# A nanobody against a halobacterial output domain

The starting design is a 114-residue nanobody that sits side-on against its target, a halobacterial output domain-containing protein from Natrialbaceae. All structures and outcomes here are computed predictions, and none has been tested experimentally.

Target: MANGGDTADTSIRTATSQAVVEAVATAEGIPPAELCPPEYEPLHDVIDPEALDALFAPRSHGGPRPGGTVTFTYCGYDVTVETDGTVRLE

Starting design: QVQLQESGGGLVQAGGSLRLSCAASGSISSNNAMGWYRQAPGKQREFVAISIGRGIAIAGSVKGRFTISRDNAKNTVYLQMNSLEPEDTAVYYCNVFRSSRDYWGQGTQVTVSA

Here is the predicted structure of the unmutated complex.
Amino acid sequence: MANGGDTADTSIRTATSQAVVEAVATAEGIPPAELCPPEYEPLHDVIDPEALDALFAPRSHGGPRPGGTVTFTYCGYDVTVETDGTVRLE
Amino acid sequence: QVQLQESGGGLVQAGGSLRLSCAASGSISSNNAMGWYRQAPGKQREFVAISIGRGIAIAGSVKGRFTISRDNAKNTVYLQMNSLEPEDTAVYYCNVFRSSRDYWGQGTQVTVSA
Repeated sequence: MANGGDTADTSIRTATSQAVVEAVATAEGIPPAELCPPEYEPLHDVIDPEALDALFAPRSHGGPRPGGTVTFTYCGYDVTVETDGTVRLE
Repeated sequence: QVQLQESGGGLVQAGGSLRLSCAASGSISSNNAMGWYRQAPGKQREFVAISIGRGIAIAGSVKGRFTISRDNAKNTVYLQMNSLEPEDTAVYYCNVFRSSRDYWGQGTQVTVSA
């Protein structure tokens, strides 16, 4: 009996960098794939996506996220990534 | 190969200020994450403030008191620590994140007395 075994990979593990792209794309009213040059600056021109993801990665054995925030300007938004991983745009 | 040279640690009274410096030697780009972590006795190492490209990560416990700045021409990051509290006492480690690897300094002791 397969209760969602084919969906074992949950979207809740979305990398922080991808969550930022998705939040901005949503605010712009476009799919994330359309958040691209030349109309939009790529995230990697603003902040190292691997470093951002590593900062919020779970510590050993899935420990809690670090207690801090990340702030930067991207695509005209003031982006804040909160301590729980929530992305806020202003 | 990245080598990190820290300076600026020491003993300071509560309410005081201290400025840490960390110079990186070797090949790093301005987009590499570079900044500070700390570890108090008996606690896990935690990030403090990190310069990531044009962005800044700052720990909630030090927001508004600590400021990070970076001189990319010198591959140097600075941590200005104001309004220091005894709970800020820790070994402060410089860190560079490059090519999915962490590079660490030897650490510098910061001690805040009541």

Numbering is sequential along each chain, not by an antibody scheme. The binder's CDR2 pairs with a target strand, I56 and I58 making backbone hydrogen bonds with target T71 and T69, and framework G60 continues the pairing to target G67. Binder I52 and R54 meet target D45 to D48, while framework F47 lies on the target loop at P66 to G68. In CDR3, F97 and S100 contact the target helix carrying E50, A51 and A54.

Each candidate is built on, and compared with, the best design so far, called the reference.

## CDR2 and the target strand

The first candidate is R54->S/I56->L. R54 hydrogen-bonds to the backbone of target D45 and V46, and I56 pairs with target T71. Predicted binding with these edits worsens. The variant has no reliable placement on the target. Serine cannot reach as far as arginine, and leucine favors a strand less than isoleucine does, so either could contribute.

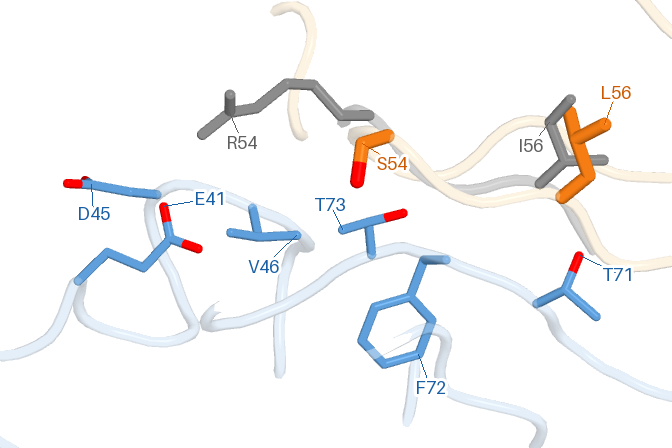
R54->S/I56->L near target D45, V46 and T71, with old side chains gray, new ones orange and target residues blue. Throughout, dashed lines are the polar contacts of just the one model drawn; only those that persist from model to model count as bonds in the text.

In N32->R/A57->G, the original CDR1 asparagine only grazes target D48, and A57 rests on target V70. In silico, this variant's affinity improves over the reference. R32 still only grazes target D48, and G57 lightly touches target T69 and V70, so the contacts do not explain the gain. A positive charge near the aspartate may help, as may extra room against the strand. Both edits enter the reference.

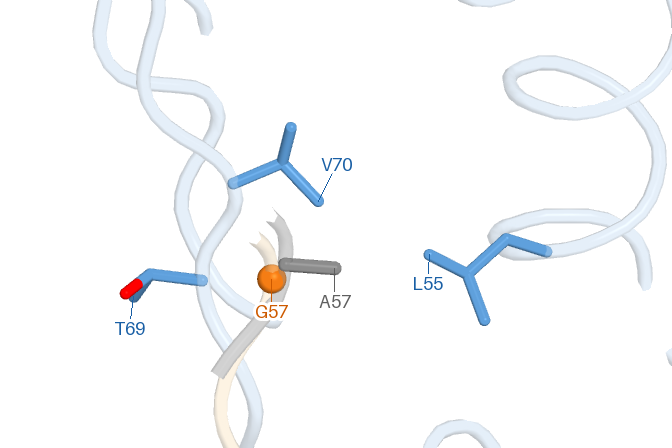
A57->G beside target L55, T69 and V70.

I56->K/G57->A/S100->G changes the residue paired with target T71, the glycine beside target V70 and the serine hydrogen-bonded to target E50. The variant is predicted to bind the target far worse, and no dependable pose emerges. The starting design accommodates A57, so that edit alone seems an unlikely cause. Lysine on the strand or loss of the serine hydroxyl may matter more.

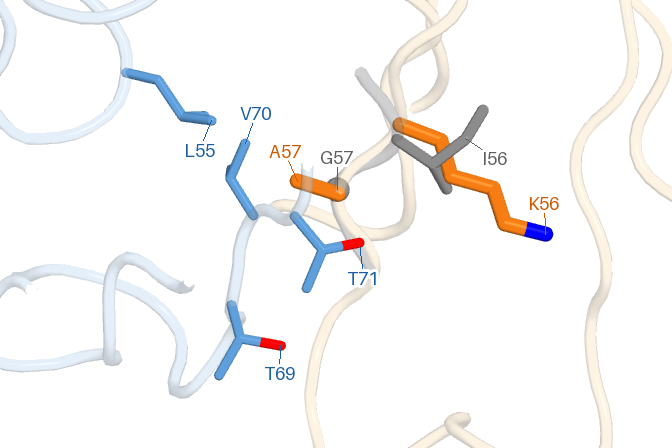
I56->K/G57->A near target T69, V70 and T71, with the variant laid onto the reference pose.

The isoleucines replaced in I56->Q/I58->Y hydrogen-bond through their backbones to target T71 and T69. Once these edits are introduced, the modelled interaction strengthens. Both pairings survive, Q56 adds a further hydrogen bond to target T71, and binder I52 gains packing on target D48. An amide plausibly suits the neighboring threonine better than a hydrocarbon does, although tyrosine's share is unknown. This candidate becomes the reference.

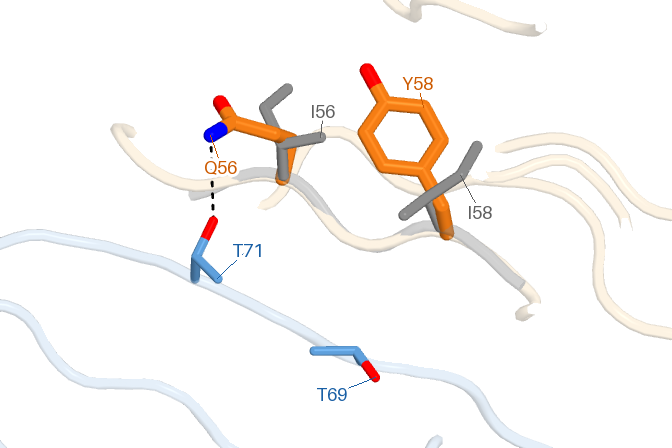
I56->Q/I58->Y opposite target T69 and T71.

## The flanks of the paired strand

I50->Y/A59->H enlarges residues with little contact: I50 brushes target L55 and V70, and A59 brushes target G68. Computed binding with this pair worsens sharply. Y50 packs against target L55 and H59 against target G67, but Q56 loses its extra hydrogen bond to target T71. The rings may be pushing the paired strands out of their best alignment.

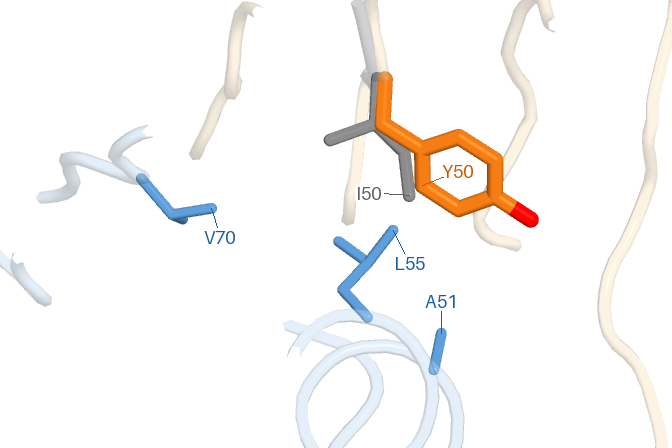
I50->Y among target A51, L55 and V70.

The next candidate is I52->M/R54->N/A59->T. In the reference, I52 lies against target I47, D48, A51 and L52. R54 forms a salt bridge with target E41 and both pairs with and packs against target V46, while A59 skims target G68. In silico, affinity improves over the reference.

M52 keeps the contacts with target I47, D48 and L52. N54 gives up the salt bridge but still pairs with target V46, and it packs on target T73 and hydrogen-bonds to its backbone. T59 and binder G60 both bond to the backbone of target R65, and binder F47 moves from target G68 to G63 and P64. Short polar side chains appear to suit the exposed backbone at both ends of the pairing. All three edits are carried forward, with no way to divide the credit.

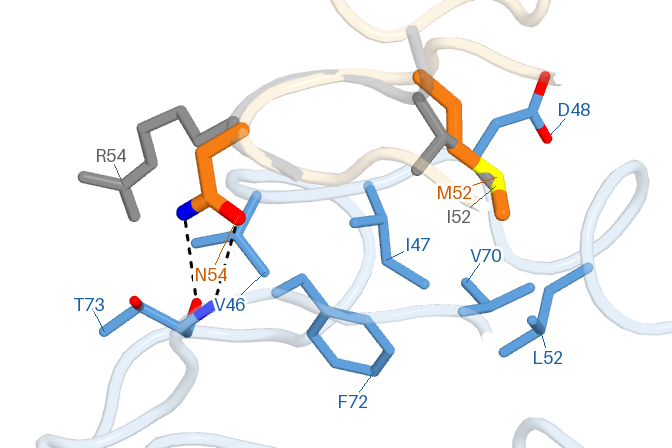
I52->M/R54->N near target V46, I47, D48, L52 and T73.

M52->Q/Q56->K replaces the methionine lying on target I47, D48 and L52 and the glutamine bonded to target T71. The variant is expected to bind much more weakly. Q52 makes only glancing contacts, and K56 holds target T71 through backbone bonds alone. Binder F47 and T59 also lose their contacts with target G63, P64 and R65. A polar amide at 52 is probably a poor match for the largely nonpolar patch beneath it.

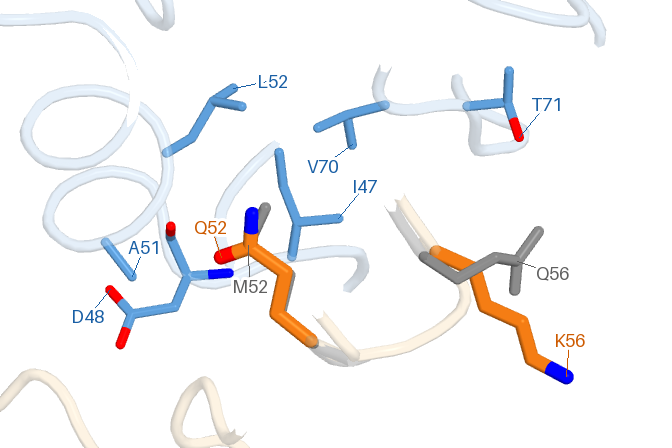
M52->Q/Q56->K near target I47, D48, L52 and T71.

## The CDR2 turn and its neighbors

In G55->R/Q56->G/T59->A, the glycine sits lightly against target I47, T71 and F72, while Q56 and T59 hydrogen-bond to target T71 and R65. Once these edits are in, the predicted interaction weakens greatly, and the binder finds no convincing pose. Two hydrogen-bonding side chains are gone, and arginine may crowd the turn.

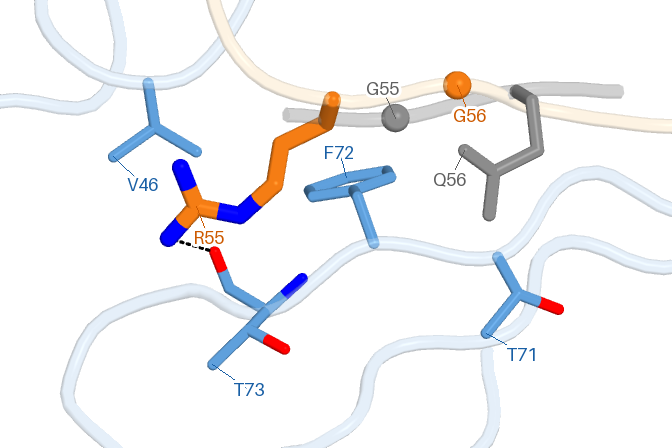
G55->R/Q56->G near target V46, T71, F72 and T73.

I50->R/N54->S alters the isoleucine packed on target L55 and the asparagine spanning target V46 and T73. Modelled binding with these edits falls steeply, leaving no trustworthy pose. Arginine would put a charge against a leucine, and serine may be too short to reach target T73.

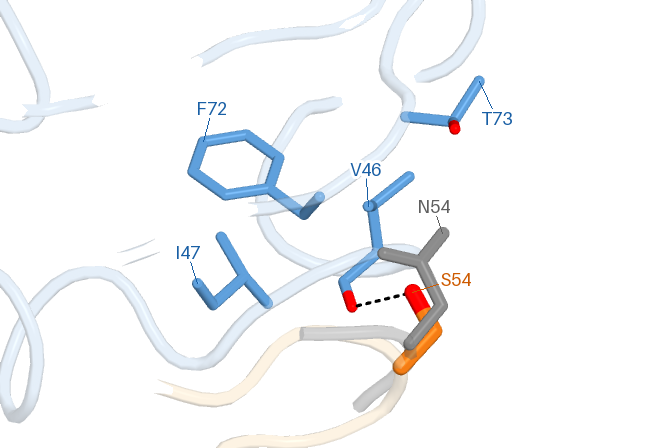
N54->S near target V46, I47, F72 and T73.

G55->Y/G57->T fills in the glycines that lightly touch target I47, T71 and F72 and target T69 and V70, respectively. In silico, affinity declines far below that of the reference. The binder's position becomes uncertain. These glycines may let the two backbones approach closely, in which case their sparse contacts do not mean there is room to spare.

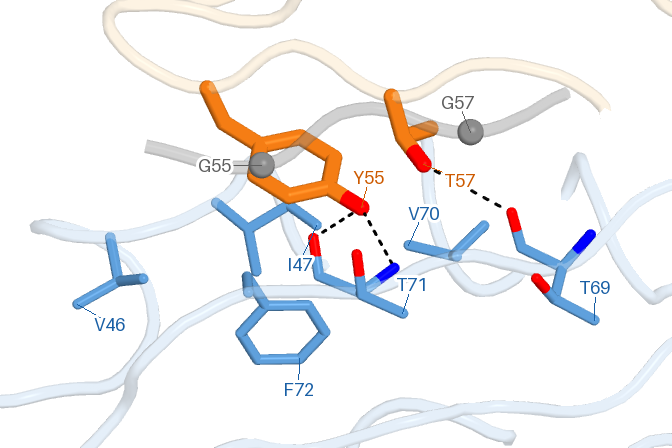
G55->Y/G57->T beside target I47 and the strand from T69 to F72.

## CDR3 and the target helix

Before F97->L/S100->A, the phenylalanine covers target E50, A51 and A54, and the serine hydrogen-bonds to target E50. The variant is predicted to bind far worse. The pose shifts, with L97 lying on target A51, A54 and L55 and A100 making no lasting contact. Binder A33 gains a backbone hydrogen bond to target D48, but the salt bridge that R32 makes with that aspartate in the reference is lost, as is binder F47's packing on target G63 and P64. The ring and hydroxyl may together fix the binder's angle by holding target E50.

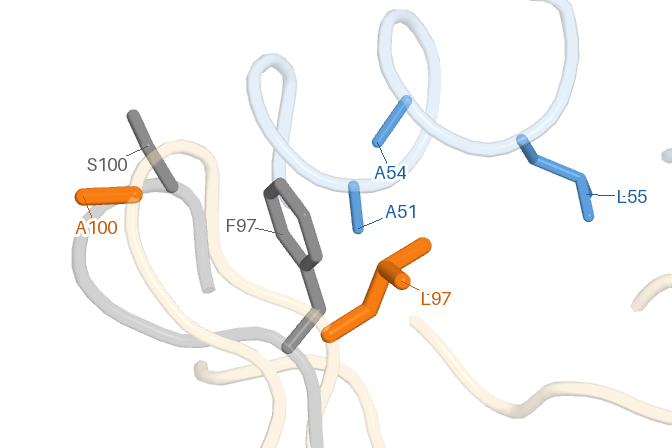
F97->L/S100->A near target A51, A54 and L55, with the old binder laid onto the new pose.

## CDR2, CDR1 and the target loops

Q56->I/T59->A restores starting residues in place of those hydrogen-bonded to target T71 and R65. Once they return, the computed interaction weakens. I56 keeps only backbone bonds to target T71, and A59 just grazes target G67 and G68. Binder F47 slips back to target G68, and N54 stops packing on target T73. The polar side chains seem to add a grip that strand pairing alone does not supply.

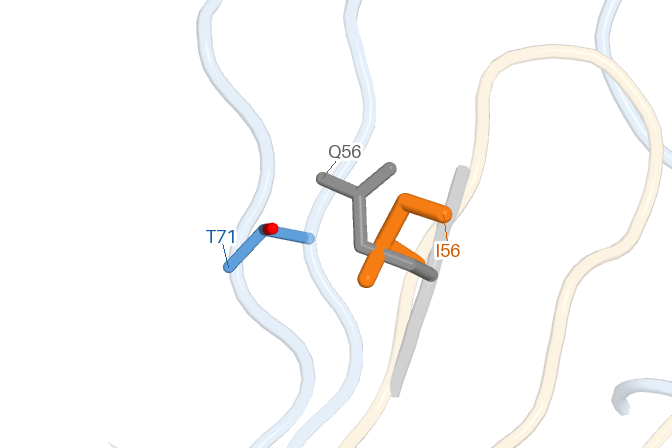
Q56->I opposite target T71.

G55->S/T59->S makes small changes to the glycine near target I47, T71 and F72 and to the threonine bonded to target R65. Predicted binding with these edits worsens greatly, and no pose is well supported. Serine keeps the hydroxyl at 59, which casts suspicion on 55, where the turn may need a backbone shape that favors glycine. Threonine's methyl could also matter.

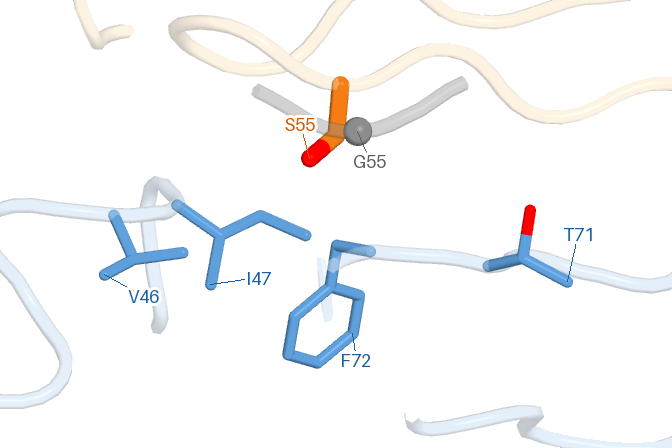
G55->S near target V46, I47, T71 and F72.

R32->Q/I50->N replaces the arginine salt-bridged to target D48 and the isoleucine resting on target L55. In silico, affinity declines relative to the reference. Both new amides make only faint contact with those partners, and binder F47 and T59 let go of target G63, P64 and R65. The likely costs are a lost charge pair and a lost hydrophobic contact.

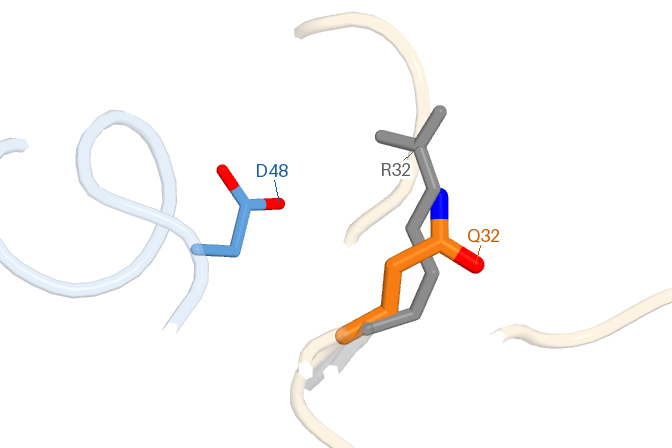
R32->Q beside target D48.

N54->S/Q56->G shortens the residues that hold target V46 and T73 and target T71, respectively. The variant is expected to bind the target much worse. Backbone pairing persists at both positions, but S54 bonds to target V46 instead of T73, and G56 lacks the extra bond to target T71. Binder A33 gains contact with target D48, while F47 and T59 lose theirs with target G63, P64 and R65. Both amides may help seat CDR2 along the strand.

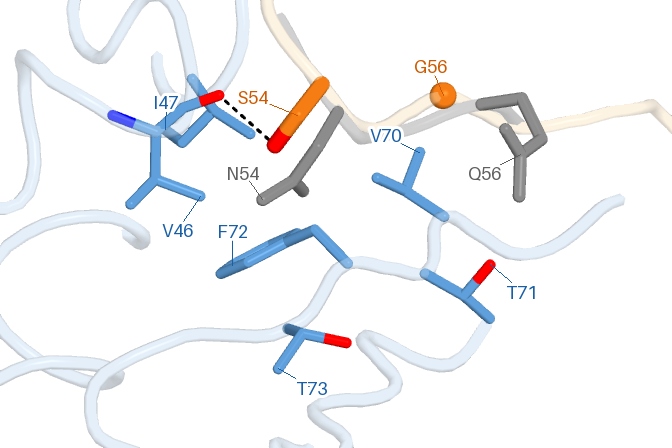
N54->S/Q56->G near target V46, T71 and T73.

In M52->L/N54->I, the methionine packs on target I47, D48 and L52, and the asparagine bonds to the backbone of target V46 and T73. Once the edits are introduced, the modelled interaction weakens. Binder L52 packs on target I47, L52 and V70. I54 still pairs with target V46 and packs on V46 and T73, but has no side-chain hydrogen bond to offer. The binder again loses its hold on target G63, P64 and R65, and the new nonpolar contacts apparently do not compensate.

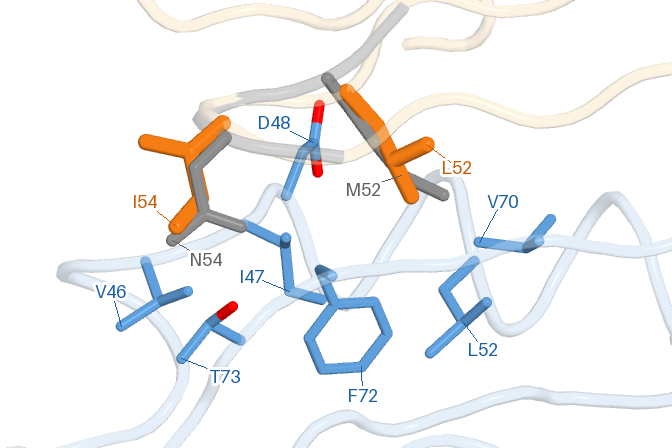
M52->L/N54->I among target V46, I47, L52, V70 and T73.

## What this target wants from a binder

The best design carries N32->R/I52->M/R54->N/I56->Q/A57->G/I58->Y/A59->T. It is predicted to bind far better than the starting design, with a confidently modelled interface.

Final design: QVQLQESGGGLVQAGGSLRLSCAASGSISSNRAMGWYRQAPGKQREFVAISMGNGQGYTGSVKGRFTISRDNAKNTVYLQMNSLEPEDTAVYYCNVFRSSRDYWGQGTQVTVSA

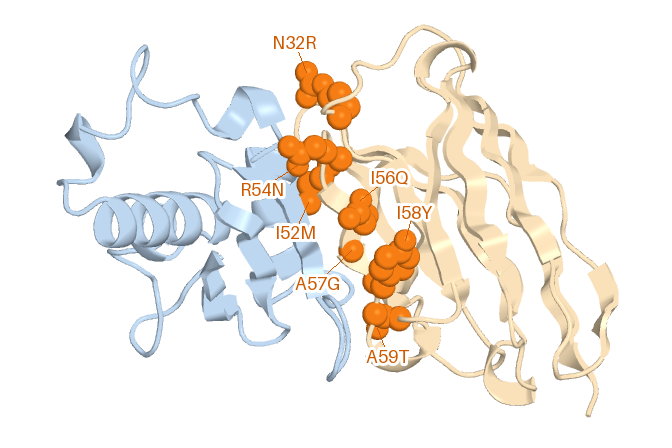
The final complex, with the target pale blue, the binder pale orange and side chains that differ from the start as orange spheres.

The predictions favor a CDR2 that pairs with target T69 and T71 through the backbone of binder Y58 and Q56, secured by uncharged polar side chains. These are asparagine at 54 for target T73, glutamine at 56 for target T71 and threonine at 59 for the backbone of target R65. Binder 55 and 57 fare best as glycine.

Around that strand, they favor nonpolar binder residues: M52 on target I47 and L52, I50 on target L55, F47 on target L55, G63 and P64, and F97 on the helix. Binder R32 and S100 supply a positive charge for target D48 and a hydroxyl for target E50.

The predictions disfavor any side chain tried at binder 55, bulky or polar replacements at 50, glutamine at 52, serine at 54, lysine or glycine at 56, and trimming the CDR3 contacts. Because every candidate combines edits, these preferences remain inferences, firmest where several candidates agree.